# Side-chain edits in a nanobody against a clostridial DUF3870 protein

The target is a DUF3870 domain-containing protein from Clostridia: MAPTSENQEETLLITGYAKLPSTITAYRLYEVVAIAVEVNPRDGKIVDVDCTLATSVARKIVREIAWGYKLSDGIEELVQRIERRYWGSARKAIIMAFKVIYEKFVAYKQGRSFEQTEKK

The starting binder is a nanobody (VHH) of 119 residues: EVQLVESGGGVVQPGGSLRLSCAASGFTIGLHNSYWYRQAAGIERELIASIFADGGTNYVDSVKGRFTISRDNSENTMYLQMNSLRAEDTGLYYCATSLTEGGSFYRVWGQGTLVTVSS

Here is the predicted structure of the unmutated complex.
């Protein structure tokens, strides 16, 4: 790979995660939704999404919902898209993870540290 | 050298079809996510379609059902099949691929191919 080509533009990886309530009464298992997005650093347009949801159907729909969304437009419309289209038990965790991603993007644009946005 | 070259643009009547090609060199296109963008005069480039390394695809609503992104790994080439073309599809079409190096993502662009839809 040759990052010095004049036809090349850097993109940004931003991650976010959130815990789910335990769903197993015999043992407490912490389920975590982790979401990674590749974004245009200028406007935060999401061009790829990967996540730790268990099924390919769930991973596909999360990517489809978020793909093309500009983080510079704020997070609320993306939250509404998720609320409308994701009817699984992880919905709240997915929203929280994207809110973390949004906060990191804002911090990136302002030159701030990401450490303050990595809370669970 | 890492490079993308678009071809297949031209002039076509409304309702017509075109197939754009994006030939990759210096890397294996099937291992990466690739994208088609278009740019009409006076506006920003618009992401219109993606094909992911896992084979999944996404489209913006304005082209869904009319455009199909695909790739042929033996030719190291990505395609955009455009059917039922409309005047508003006129613009300069770019391909792009996300590459990684050292944990960072880089987007490599082609130079563009012009599509004109006119009666």

Residues are numbered sequentially along each chain, not by an antibody scheme. Structures and effects alike are computed rather than measured, each effect reflecting how a model rates the predicted interface.

## The site

The nanobody meets a largely acidic surface built mostly from strands. Its CDR3 and the framework just beyond run alongside target residues 7 to 11, where binder Phe105, Arg107 and Trp109 form backbone hydrogen bonds with target Thr11, Glu9 and Asn7, respectively.

Target Trp67 is surrounded by binder Leu47, Ser50, Phe52, Asn58 and Val60. Polar contacts link binder Asn33 to target Asp48, binder Asp54 to target Arg63, and binder Ser98 to target Glu38.

Each step makes an edit to the current lead, the best design so far, and is judged against it. The starting design is the first lead.

## Step 1: F52Q

Binder Phe52, in CDR2, rests against target Asp48, Arg63 and Trp67. With glutamine in its place, predicted affinity is lower, and the edit is dropped. The variant has no reliable pose from which to read new contacts, but a flexible amide probably covers these residues less well than a phenyl ring.

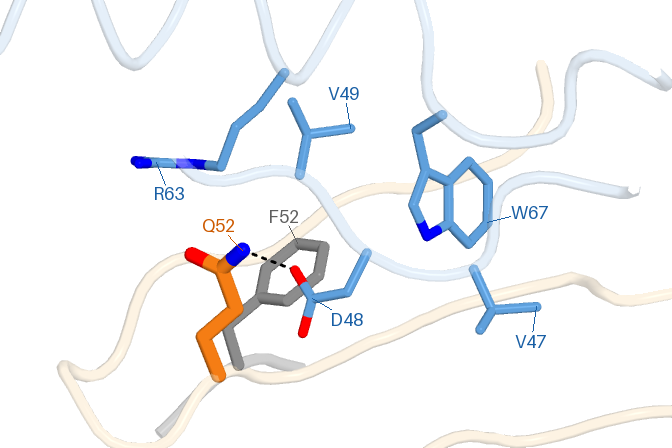
F52Q is shown near target Asp48, Arg63 and Trp67, with the old side chain in gray, the new one in orange and target residues in blue. In every panel, a dashed line is a polar contact in that particular model; a bond that most other predictions lack is treated as absent in the text.

## Step 2: F52W

The same phenyl ring, lying against target Asp48, Arg63 and Trp67, becomes the indole of tryptophan. Predicted affinity falls sharply, so Phe52 stays. Where the indole would sit is uncertain. Aromatic character alone seems insufficient, and the larger ring system may not fit the space.

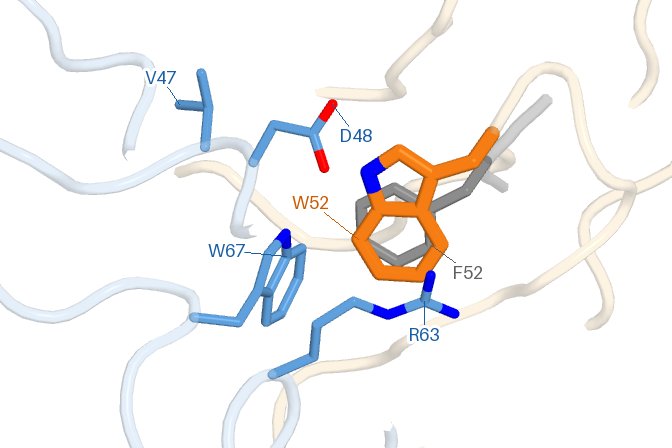
F52W is shown with target Val47, Asp48, Arg63 and Trp67.

## Step 3: N33K

Lysine replaces binder Asn33, the CDR1 residue that hydrogen-bonds to target Asp48. Predicted affinity is much lower, and the current lead stands. Although a positive charge near an aspartate looks attractive, no dependable pose emerges. Lysine may be too long for a position so close to its partner.

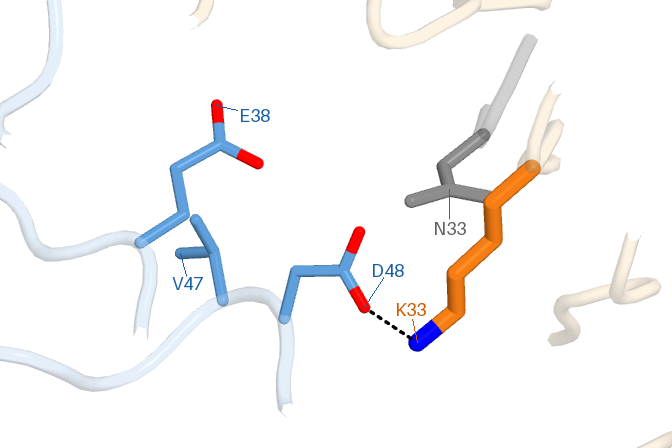
N33K appears beside target Glu38, Val47 and Asp48.

## Step 4: Y106N

In CDR3, binder Tyr106 lies against target Glu10, between two binder residues that pair with the target's backbone. Changing it to asparagine brings a large fall in predicted affinity, and tyrosine is retained. The new contacts are unresolved, but a short amide plausibly lacks the broad surface that the ring lays against the strand.

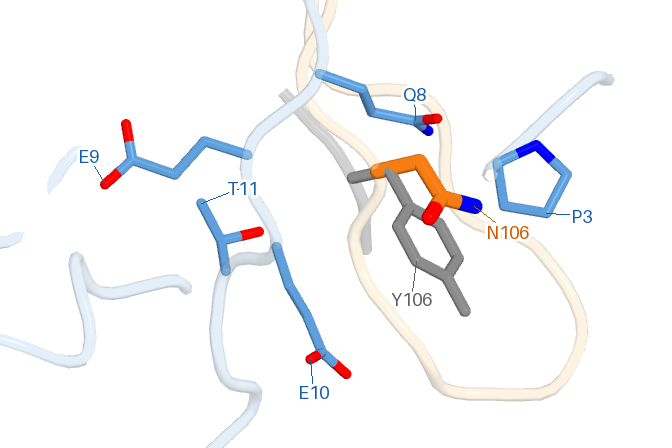
Y106N is laid onto the earlier design's pose, alongside target Gln8, Glu9 and Glu10.

## Step 5: G56A

Binder Gly56, in CDR2, only grazes target Arg63, and alanine adds a methyl group there. Predicted affinity falls steeply, so the edit is discarded. The model cannot place the variant with confidence, and so faint a contact does not explain the loss. Glycine may permit a backbone turn that alanine strains.

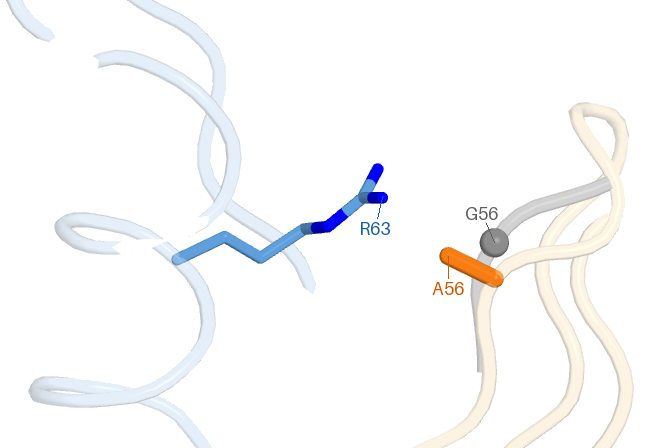
G56A is shown next to target Arg63.

## Step 6: Y106A

This edit cuts binder Tyr106 back to alanine, removing the ring that meets target Glu10. The result is a far lower predicted affinity, and the current lead is unchanged. No trustworthy pose is available. Since a small nonpolar residue fails as a polar one does, the missing ring is the likelier cause.

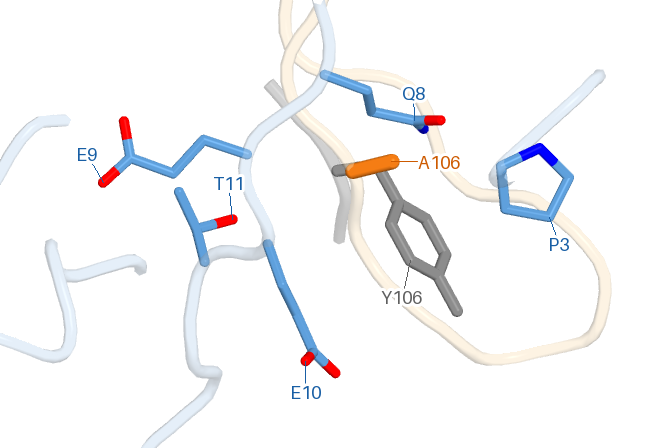
Y106A is overlaid on the earlier design's pose, with target Pro3 and Gln8 through Thr11.

## Step 7: T100F

Binder Thr100, in CDR3, has no consistent contact with the target. When it becomes phenylalanine, predicted affinity falls, and threonine is kept. The variant's placement is uncertain, and contacts offer no explanation. A bulky ring might alter the shape of the loop.

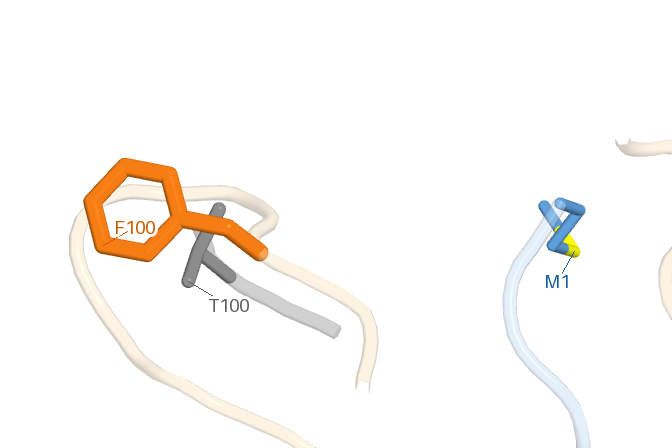
T100F is drawn with target Met1.

## Step 8: F52E

Glutamate takes the place of binder Phe52 beside target Asp48, Arg63 and Trp67. Predicted affinity is much lower, and the edit is set aside. No firm pose supports a salt bridge with Arg63, and the carboxylate could be repelled by Asp48. Together, the edits here suggest a need for a nonpolar ring of phenylalanine's size.

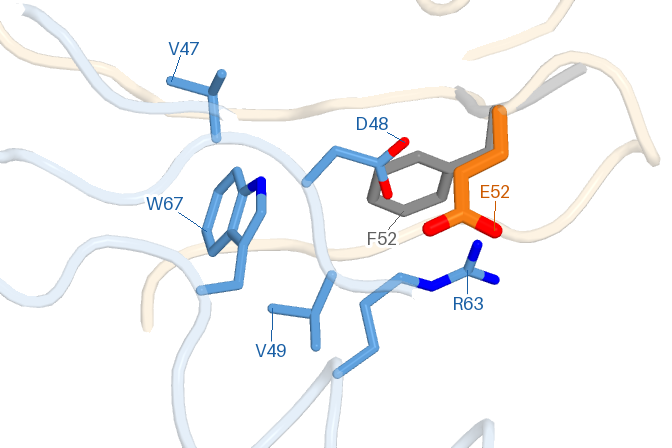
F52E is placed on the earlier design's pose, among target Asp48, Arg63 and Trp67.

## Step 9: T100W

Binder Thr100, which lacks a regular partner on the target, now becomes tryptophan. This variant has lower predicted affinity and is not carried forward. Its contacts cannot be assigned. Both aromatic edits cost something, which is consistent with an indirect effect of bulk on CDR3.

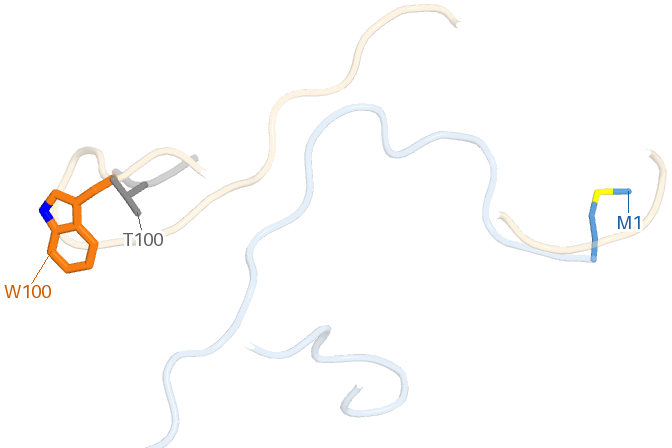
T100W is shown with target Met1.

## Step 10: Y106T

Threonine, a residue common in strands, replaces binder Tyr106 where it touches target Glu10. Predicted affinity falls a long way, and Tyr106 remains. The pose is unreliable, but neither a hydroxyl nor a preference for strands appears to make up for the ring.

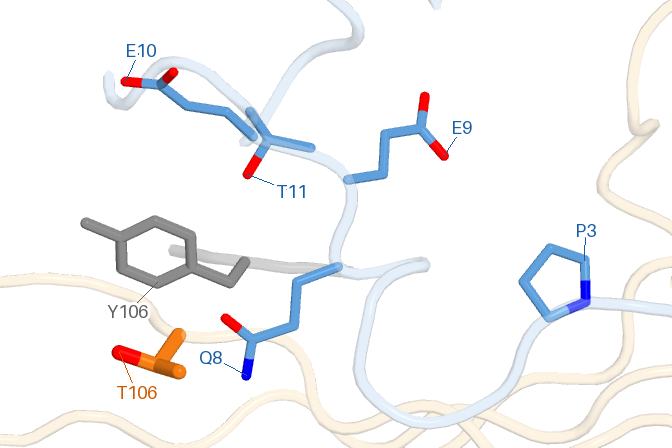
Y106T appears alongside target Gln8, Glu9, Glu10 and Thr11.

## Step 11: S104R

Binder Ser104, in CDR3, just brushes target Glu10 and is changed to arginine. Predicted affinity rises, and this variant becomes the current lead.

Arg104 forms a salt bridge with target Glu10. The likely advantage is reach combined with charge: the long side chain carries a positive group to a carboxylate that serine hardly engages.

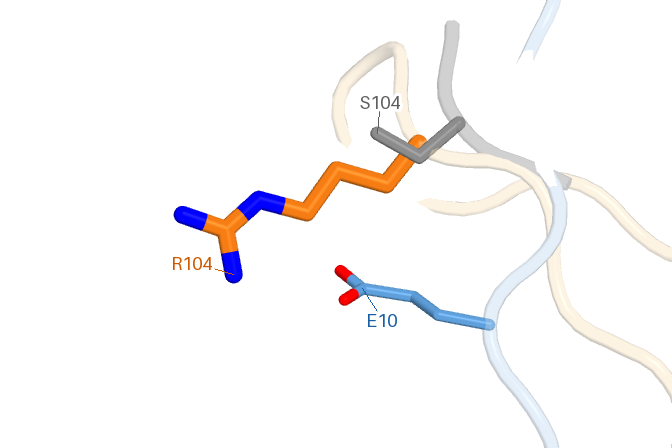
S104R is shown beside target Glu10.

## Step 12: D54S

In the current lead, which now carries Arg104, binder Asp54 of CDR2 forms a salt bridge with target Arg63. With serine there, predicted affinity is far lower, so aspartate stays. The complex is not confidently modelled, but a neutral hydroxyl is probably a poor substitute for the negative charge.

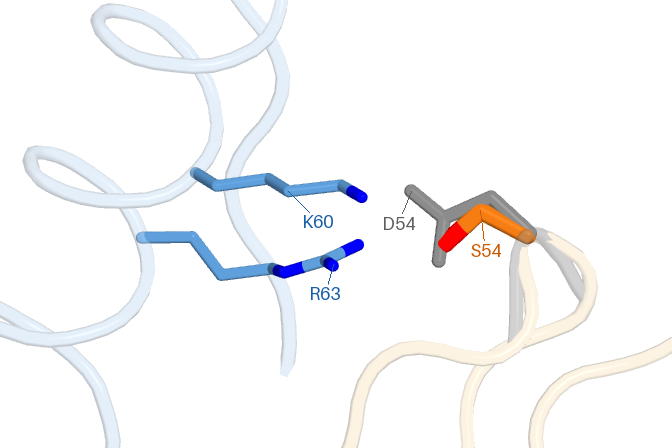
D54S is superimposed on the earlier design's pose, near target Lys60 and Arg63.

## Step 13: D54Y

Binder Asp54, the charged partner of target Arg63, is exchanged for tyrosine. A steep fall in predicted affinity follows, and the edit is rejected. Aromatic rings can stack on arginine, but no credible pose shows that here. With both a small and a large neutral residue failing, charge seems to be what matters.

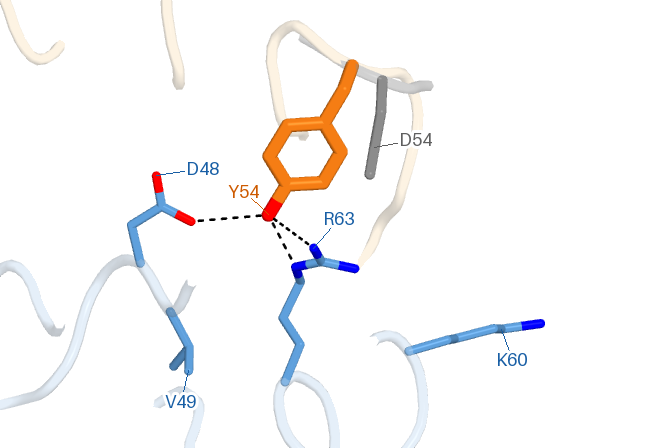
D54Y is drawn with target Asp48, Val49, Lys60 and Arg63.

## Step 14: V108K

At the end of CDR3, binder Val108 makes only glancing contact with target Asn7 in the current lead. Lysine leaves predicted affinity about the same, and valine is kept. Lys108 does settle against Asn7, but this added contact with a target loop apparently brings little net benefit.

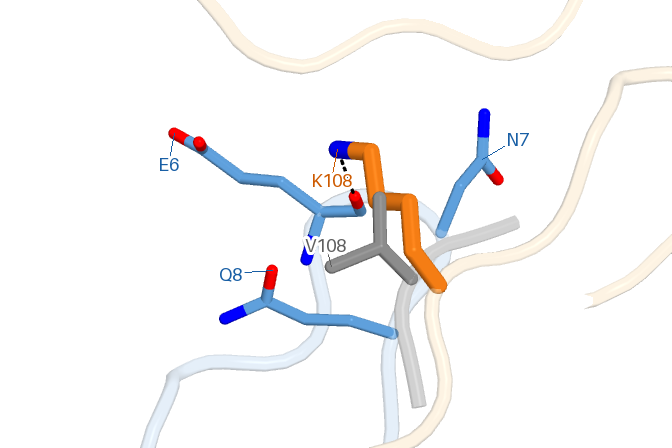
V108K is shown near target Glu6, Asn7 and Gln8.

## Step 15: N33S

Binder Asn33, hydrogen-bonded to target Asp48, is shortened to serine. Predicted affinity is much higher, and Ser33 joins Arg104 in the current lead.

Serine keeps the hydrogen bond to Asp48. Elsewhere, binder Arg107 gains a salt bridge with target Glu9 and a hydrogen bond to target Asn40, while losing its packing against target Val47. Because position 33 has the same partner as before, its contacts alone do not explain the gain. A compact donor may let the surfaces seat better, which would also fit the poor result with lysine.

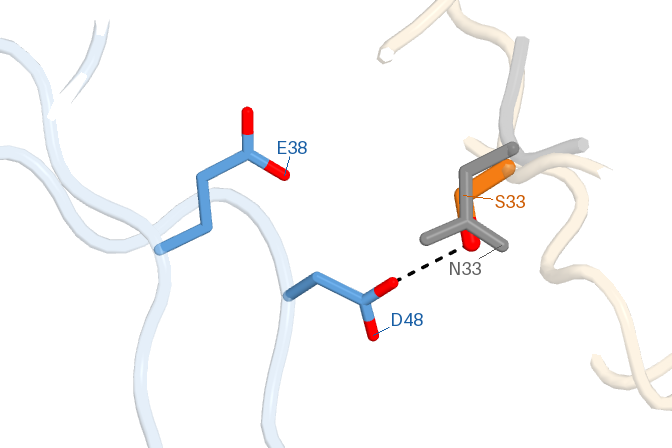
N33S appears with target Glu38 and Asp48.

## Step 16: R107Q

Binder Arg107, in CDR3, meets target Glu9 through both backbone pairing and a salt bridge, rests on Thr11 and hydrogen-bonds to Asn40. On its replacement by glutamine, predicted affinity rises, and the edit enters the current lead.

Gln107 preserves the backbone pairing and the contact with Thr11, but gives up the salt bridge and the bond to Asn40. Binder Arg45, in the framework, now forms a salt bridge with target Glu9, and binder Trp109 packs against Glu9 instead of hydrogen-bonding to it. The acid thus still has a positive partner, and the shorter glutamine may allow a less crowded arrangement around it.

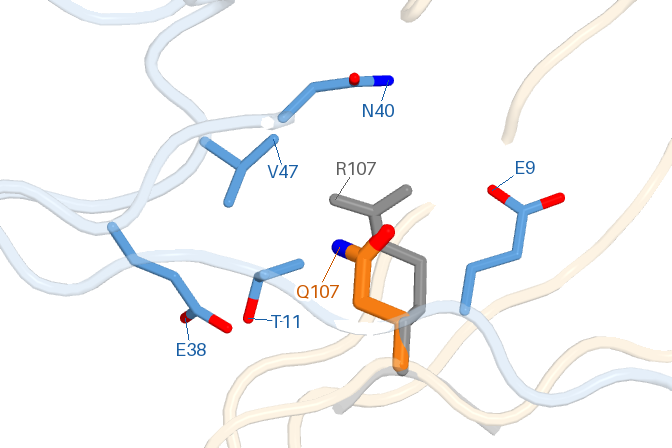
R107Q is shown among target Glu9, Thr11 and Asn40.

## The best design

The highest-ranked variant combines S104R, N33S and R107Q. Its predicted affinity is far higher than that of the starting design, and its interface is modelled with confidence.

Its sequence is: EVQLVESGGGVVQPGGSLRLSCAASGFTIGLHSSYWYRQAAGIERELIASIFADGGTNYVDSVKGRFTISRDNSENTMYLQMNSLRAEDTGLYYCATSLTEGGRFYQVWGQGTLVTVSS

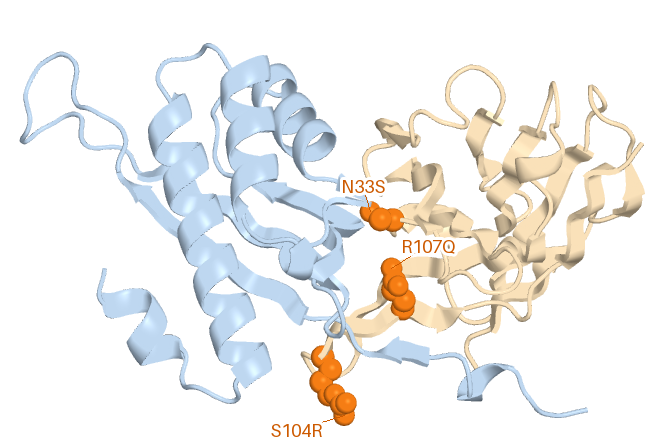
The whole final complex is shown with the target in pale blue, the binder in pale orange and the side chains changed by N33S, S104R and R107Q as orange spheres.

## What this target wants from a binder

The predictions favor a binder that pairs its backbone with target residues 7 to 11 through positions 105, 107 and 109. Along this stretch they favor arginine at 104 to reach target Glu10, and tyrosine at 106, whose ring lies on target Glu10 at the start and on Gln8 in the best design. Glutamine is preferred to arginine at 107, at least when binder Arg45 can pair with target Glu9.

Around target Trp67, Arg63 and Asp48, the preferred binder residues are phenylalanine at 52, negatively charged aspartate at 54, glycine at 56 and a small hydrogen-bond donor, serine, at 33. Binder Leu47, Ser50, Asn58 and Val60 complete the packing around Trp67, although no edit tests them.

The predictions argue against polar or larger residues at 52, neutral ones at 54, even a methyl group at 56, small side chains at 106 and bulky aromatics at 100. Positive charge is no general remedy on this acidic surface: predicted affinity rises with arginine at 104, holds level with lysine at 108 and falls sharply with lysine at 33.